The starting design is a 124-residue nanobody that sits against a segment of bacterial UDP-glucose 6-dehydrogenase, with its CDR3 loop running alongside one of the target's strands. All structures and binding changes described here are computational predictions, not experimental observations.

Target sequence: MKVCVIGTGYVGLVSGVCFAEIGNTVFCVDKDKDKIKLLKAGKVPIFEEGLVELIKKDIKNGNLVFNSDTGNAIKKSEIIFIGEA

Starting design: QVQLVESGGGLVQPGGSLRLSCAASGFTSSNYLMGWFRQDPGKEREFVAALLSSGDSTAYADSVKGRFTISRDNAKNTLYLQMNNPKPEDTAVYYCARTGPGGALSISGGEGYWGQGTQVTVSS

Predicted structure:
Amino acid sequence: MKVCVIGTGYVGLVSGVCFAEIGNTVFCVDKDKDKIKLLKAGKVPIFEEGLVELIKKDIKNGNLVFNSDTGNAIKKSEIIFIGEA
Amino acid sequence: QVQLVESGGGLVQPGGSLRLSCAASGFTSSNYLMGWFRQDPGKEREFVAALLSSGDSTAYADSVKGRFTISRDNAKNTLYLQMNNPKPEDTAVYYCARTGPGGALSISGGEGYWGQGTQVTVSS
């Protein structure tokens, strides 16, 4: 299933990784292009045990994609999830 | 009770304009992601435009960027889609949608709240 997660704060990142781990293709989007650049490189701005390793794994296997183009991500997705609290 | 009622559809000529309205009731529209989607018979529903909660940002499908504008009137609790320079390819049933209680919207219609749709036909 293709899932768009809007927002890359704590909720968005954890939810996005969880969706990717259960076998979805996840587009995590944020308007902050600098933050997206860091996330693509596996540089996570929040601490959560094991999160960096899961992100790197899910990027490598294509199940987790970070992008700043929200419209494109929504268009590709079957479900839209709000990751901002 | 959450309700979404679309209106404003009809026949429009290429190069003209049309404004769709989505009257929301049972909730405050500015608290939720809301959007416009469209569907041709026999095809999957496709994204057109979204207005994120608080009105901080909008998102558009590439096929409508620069031609369509999503907006909201908070006093009327109404979402709009201004359709400028419509093309025959824009002919579809247009649906208004809102995320459901868990913050999710299923494009196939299983999650979230959807209106009944309004037909837009762009003549050739």

Numbering is sequential along each chain and follows no antibody scheme. In CDR3, the binder's Gly103, Leu105 and Ile107 form backbone hydrogen bonds with the target's Ile82, Ile80 and Glu78, respectively. Binder residues Leu33 and Thr99 rest against target Ile82, and Leu52 against target Ile6. Ala59 and the framework residue Phe47 meet the target helix bearing Thr70, Gly71, Ile74 and Lys75, while the binder's Asp62 lies near a like charge, target Asp69. Each variant is built on and compared with the baseline, the best design so far.

Thr99→Leu, in CDR3, is predicted to impair binding severely. Threonine lies against target Ile82, whereas the leucine variant has no reliable bound pose. The longer side chain may not fit the space available.

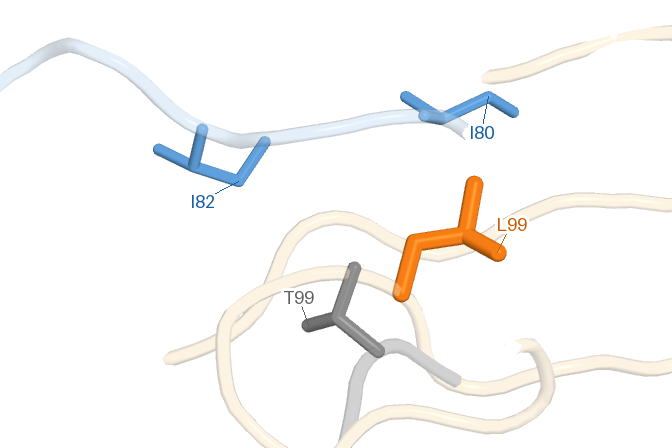
Thr99→Leu overlaid on the baseline pose, with the old side chain gray, the new one orange and target Ile80 and Ile82 blue. In every panel, a dashed line is a polar contact in that particular model; the text goes by what most predictions agree on, which may be fewer bonds.

Together, Leu33→Asn and Ile107→Val are predicted to impair binding greatly. Leu33, in CDR1, covers target Ile82, and Ile107 leans on target Glu78 and Ile80; after the edits, the binder's position is uncertain. Both edits remove nonpolar surface, and either could be responsible.

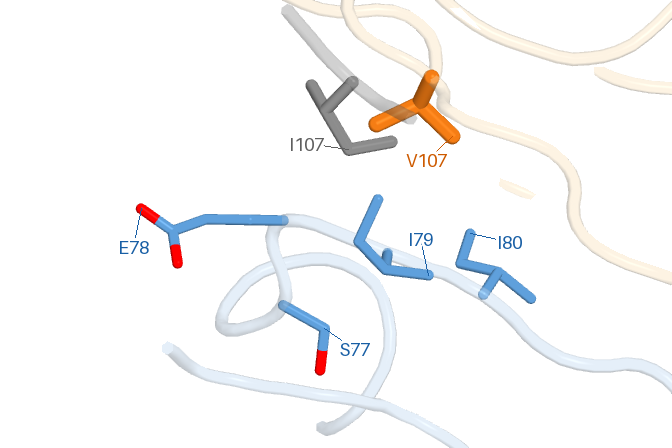
Ile107→Val beside target Glu78 and Ile80.

For Ile107→Ala, the prediction is a large impairment of binding. Alanine could in principle keep the backbone bond to target Glu78, yet no dependable complex emerges. This suggests that the isoleucine side chain's contact with Glu78 and Ile80 matters in its own right.

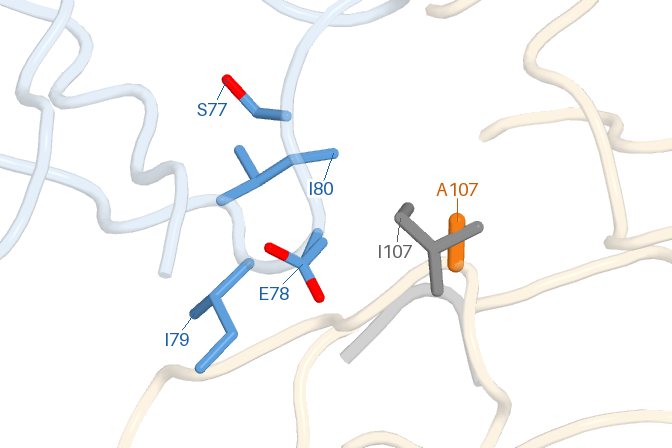
Ile107→Ala overlaid on the baseline pose, near target Glu78 and Ile80.

Ser106→Gln with Ser108→Gly is predicted to improve binding, and both CDR3 edits enter the baseline. Position 106 only grazes target Glu78 and Ile79 before and after, and position 108 has no lasting contact in either form. The contacts neither explain the gain nor assign it to one edit.

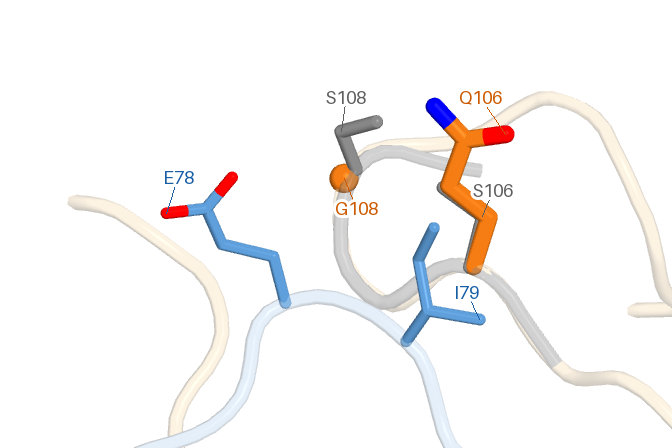
Ser106→Gln and Ser108→Gly, with target Glu78 and Ile79.

In CDR2, Leu52→Asp is predicted to impair binding. Leucine meets Ile6 on a target strand, while the aspartate variant cannot be placed with confidence. A carboxylate is costly to remove from water, and an isoleucine neighbour probably offers nothing in return.

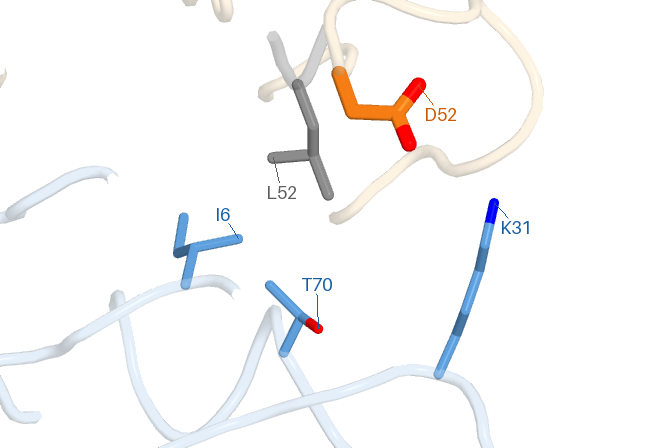
Leu52→Asp among target Ile6, Lys31 and Thr70.

Ala59→His, also in CDR2, is predicted to impair binding sharply. Alanine sits against Thr70 of the target helix, and with histidine there the binder finds no clear pose. The ring is plausibly too bulky for so close an approach.

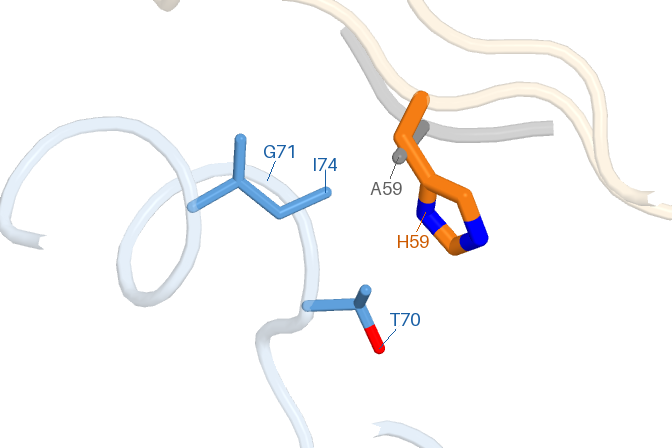
Ala59→His beside target Thr70, Gly71 and Ile74.

With Leu33→Ile, predicted binding is heavily impaired. Leucine's contact with target Ile82 gives way to an uncertain arrangement. Because the two side chains share their size and nonpolar character, the likely cause is shape: isoleucine branches closer to the backbone.

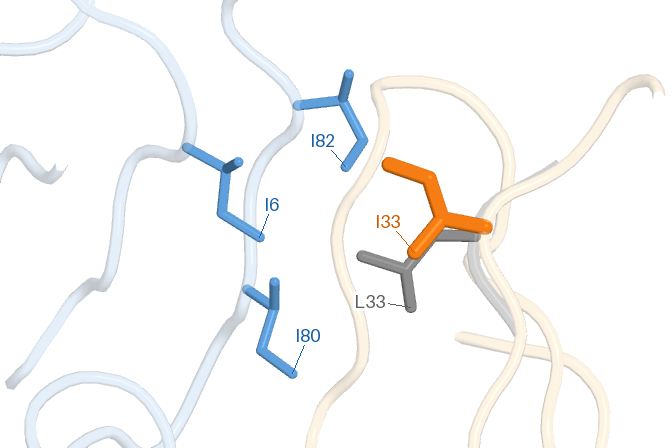
Leu33→Ile overlaid on the baseline pose, with target Ile6, Ile80 and Ile82.

Ala104→Phe, in CDR3, is predicted to improve binding and is carried forward. Alanine only brushes target Ile79, Ile80 and Phe81, whereas the ring settles against Ile79, Phe81 and the helix residue Phe19. It appears to cover a hydrophobic patch that a methyl group can hardly reach.

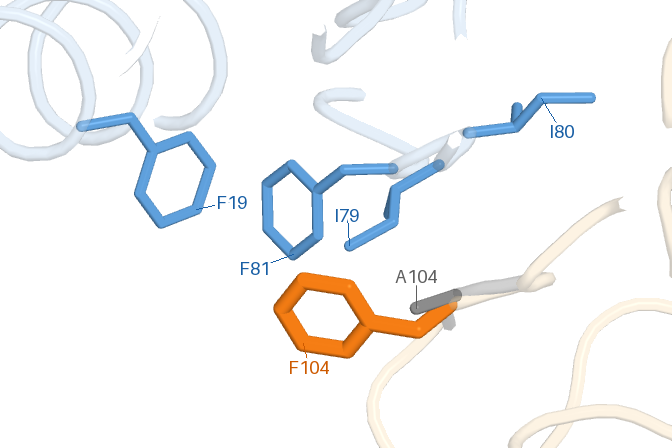
Ala104→Phe with target Phe19, Ile79 and Phe81.

One position along, Leu105→Phe is predicted to impair binding severely. Leucine engages target Ile80 through both backbone and side chain, but the variant yields no trustworthy pose. Neighbouring side chains in a strand point opposite ways, so position 105 may face a tighter space than 104.

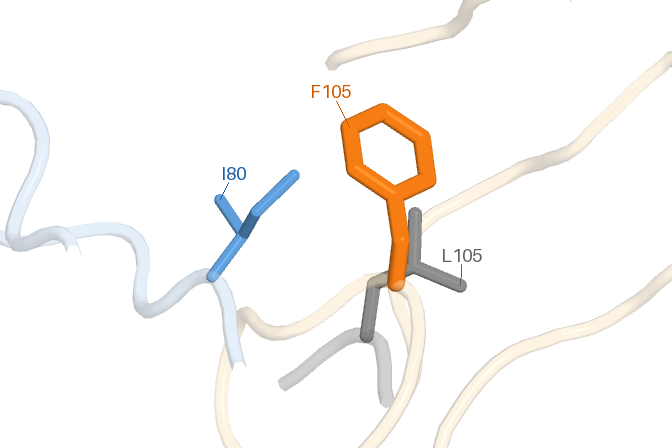
Leu105→Phe overlaid on the baseline pose, beside target Ile80.

Combining Leu52→Ser with Phe104→Ala is predicted to impair binding greatly. The edits remove the side chains that cover target Ile6 and the Phe19, Ile79 and Phe81 patch, leaving the pose unresolved. Earlier designs hold a pose with Ala104, so the loss of Leu52 probably contributes.

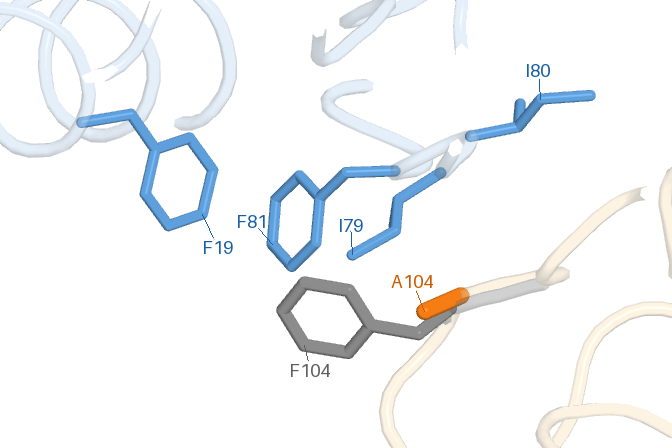
Phe104→Ala with target Phe19, Ile79 and Phe81.

Gly55→Asp, in CDR2, is predicted to improve binding greatly, and it joins the baseline. Glycine has no stable partner, while aspartate forms a salt bridge with Lys31 in a target loop. Unlike aspartate at 52, this one gives up no hydrophobic contact and meets an opposite charge, which likely explains the contrast.

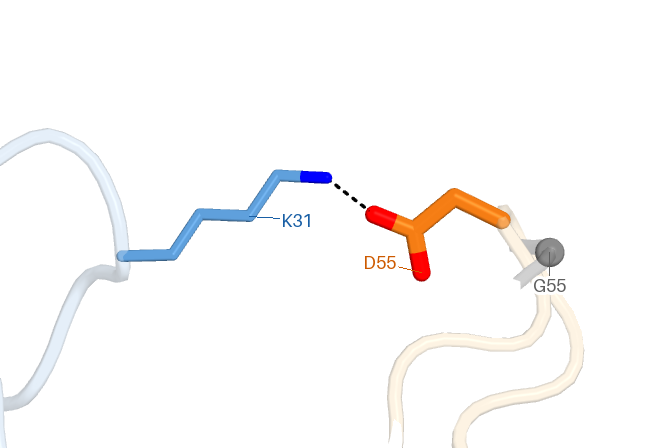
Gly55→Asp beside target Lys31.

A large impairment of binding is predicted for Thr99→Ala with Leu105→Tyr. The original residues touch target Ile82 and Ile80, respectively, and the variant has no well-defined pose. A gap at 99, crowding at 105 or both could account for this.

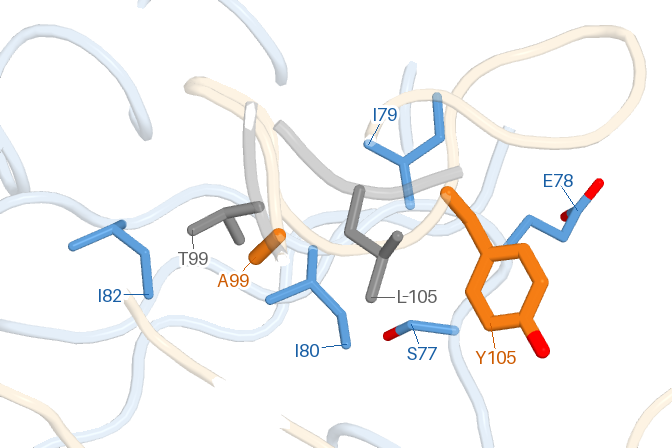
Thr99→Ala and Leu105→Tyr overlaid on the baseline pose, with target Glu78, Ile80 and Ile82.

Gly103→Thr is predicted to impair binding. Threonine keeps the backbone pairing with target Ile82, adds another hydrogen bond to that residue's backbone and presses against it. Elsewhere, binder Asn31 gains a bond to the backbone of target Glu84, and binder Leu52 reaches Ile82. These added contacts do not explain the result; the loop may favor a conformation that glycine adopts more easily.

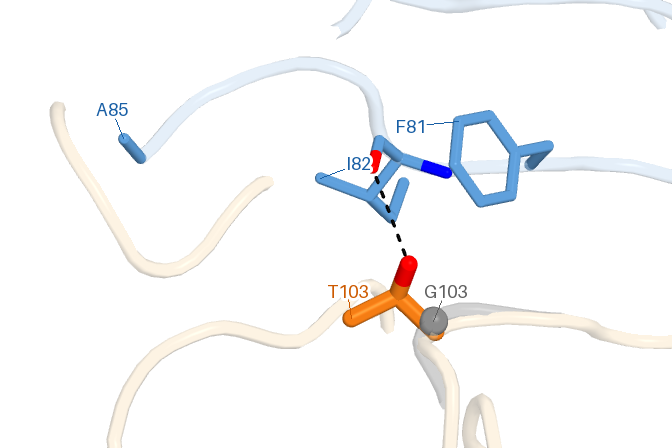
Gly103→Thr near target Phe81, Ile82 and Ala85.

The pair Thr99→Tyr and Ile107→Phe is predicted to impair binding drastically. Aromatic rings replace the smaller groups lying against target Ile82, Glu78 and Ile80, and the binder can no longer be placed reliably. Crowding is plausible at either site, but the variant does not separate them.

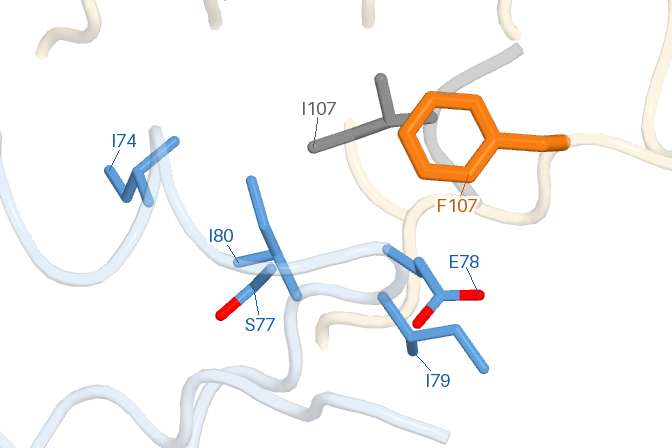
Ile107→Phe overlaid on the baseline pose, near target Ile74, Glu78 and Ile80.

Phe104→Ile with Gly110→Ser leaves predicted binding about the same, and neither edit is kept. Isoleucine retains contact with target Phe81 but not Phe19 or Ile79, while position 110 makes no consistent contact either way. A sizeable nonpolar group on Phe81 may be enough, although compensation by Ser110 cannot be excluded.

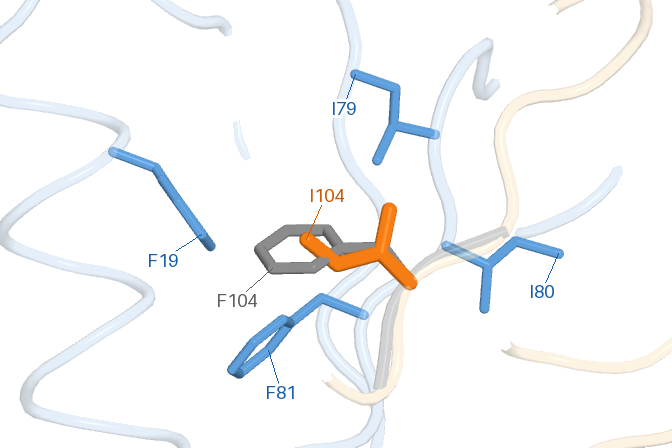
Phe104→Ile with target Phe19, Ile79 and Phe81.

On its own, Leu105→Tyr is predicted to impair binding severely. Leucine's close fit to target Ile80 gives way to an uncertain pose, as it does with phenylalanine, suggesting that the ring is the obstacle. This edit alone could explain the result of its earlier pairing with Thr99→Ala, so the effect of Ala99 stays unknown.

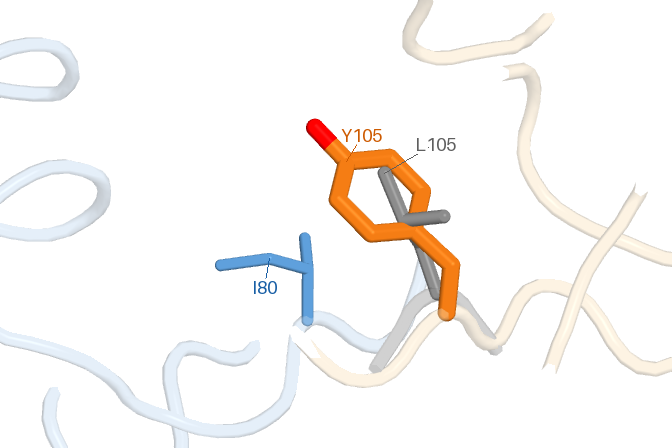
Leu105→Tyr beside target Ile80.

Asp55→Gln is predicted to impair binding. Glutamine lies against target Lys31, shares hydrogen bonds with it that involve backbone atoms, and bonds to target Glu84, but the salt bridge is gone. The charge pair seems to be worth more here than these neutral interactions.

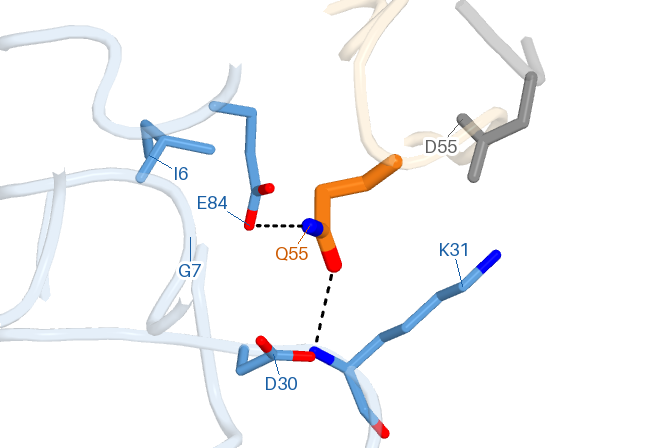
Asp55→Gln near target Lys31 and Glu84, with the baseline binder overlaid on the variant's pose.

With Ala59→Gly, predicted binding is essentially unchanged, and the baseline keeps alanine. Glycine loses the contact with target Thr70 and only skims Gly71, while binder Leu33 gains contact with target Ile6 and binder Phe47 with target Lys75. These adjustments may offset the missing methyl group.

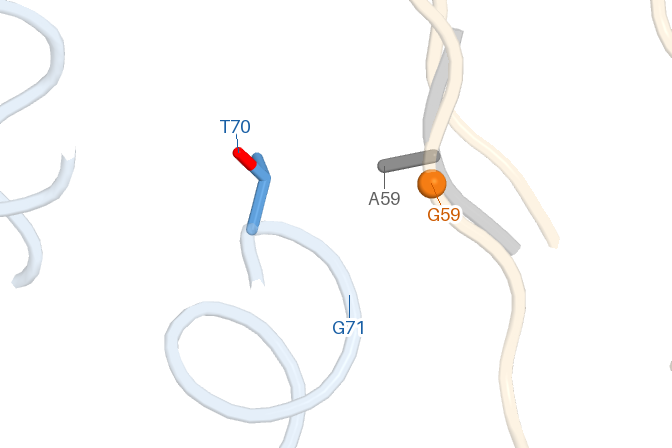
Ala59→Gly beside target Thr70 and Gly71.

The best design overall carries Gly55→Asp, Ala104→Phe, Ser106→Gln and Ser108→Gly, which together are predicted to improve binding greatly over the start. Its interface is modelled with confidence, retains the original strand pairing and includes a hydrogen bond from binder Ser54 to target Glu84.

Final design: QVQLVESGGGLVQPGGSLRLSCAASGFTSSNYLMGWFRQDPGKEREFVAALLSSDDSTAYADSVKGRFTISRDNAKNTLYLQMNNPKPEDTAVYYCARTGPGGFLQIGGGEGYWGQGTQVTVSS

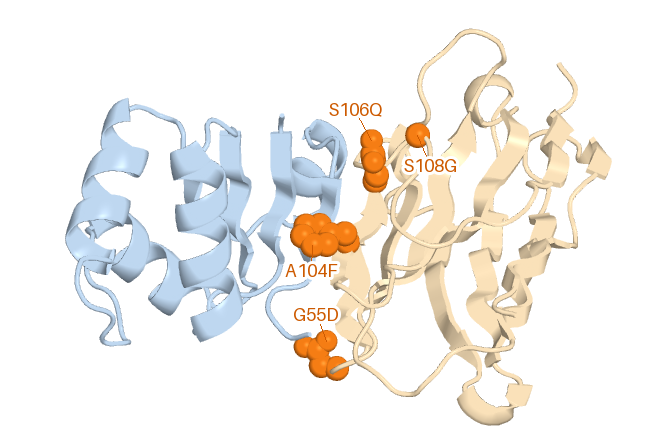
The final complex, with the target pale blue, the binder pale orange and the side chains that differ from the start as orange spheres.

Against this target, the predictions favor a binder whose CDR3 backbone pairs with target Glu78, Ile80 and Ile82, using glycine at 103, leucine at 105 and isoleucine at 107. Around that pairing, they favor closely fitted side chains: Leu33 and Thr99 on target Ile82, Leu52 on target Ile6, and alanine or glycine at 59 beside the helix. The binder's Phe47 also rests on that helix, though no variant tests it. The clearest predicted gains come from a large hydrophobic residue at 104, over target Phe81, and a negative charge at 55, facing target Lys31; Gln106 and Gly108 are supported only as a pair.

The predictions argue against aromatic rings at 105, added bulk at 59, 99 or 103, trimming 107 to alanine, polar residues at 52, removing the charge at 55, and even an isomer of leucine at 33. They favor preserving the shape of the central contacts and adding complementary chemistry at positions that make little contact to begin with.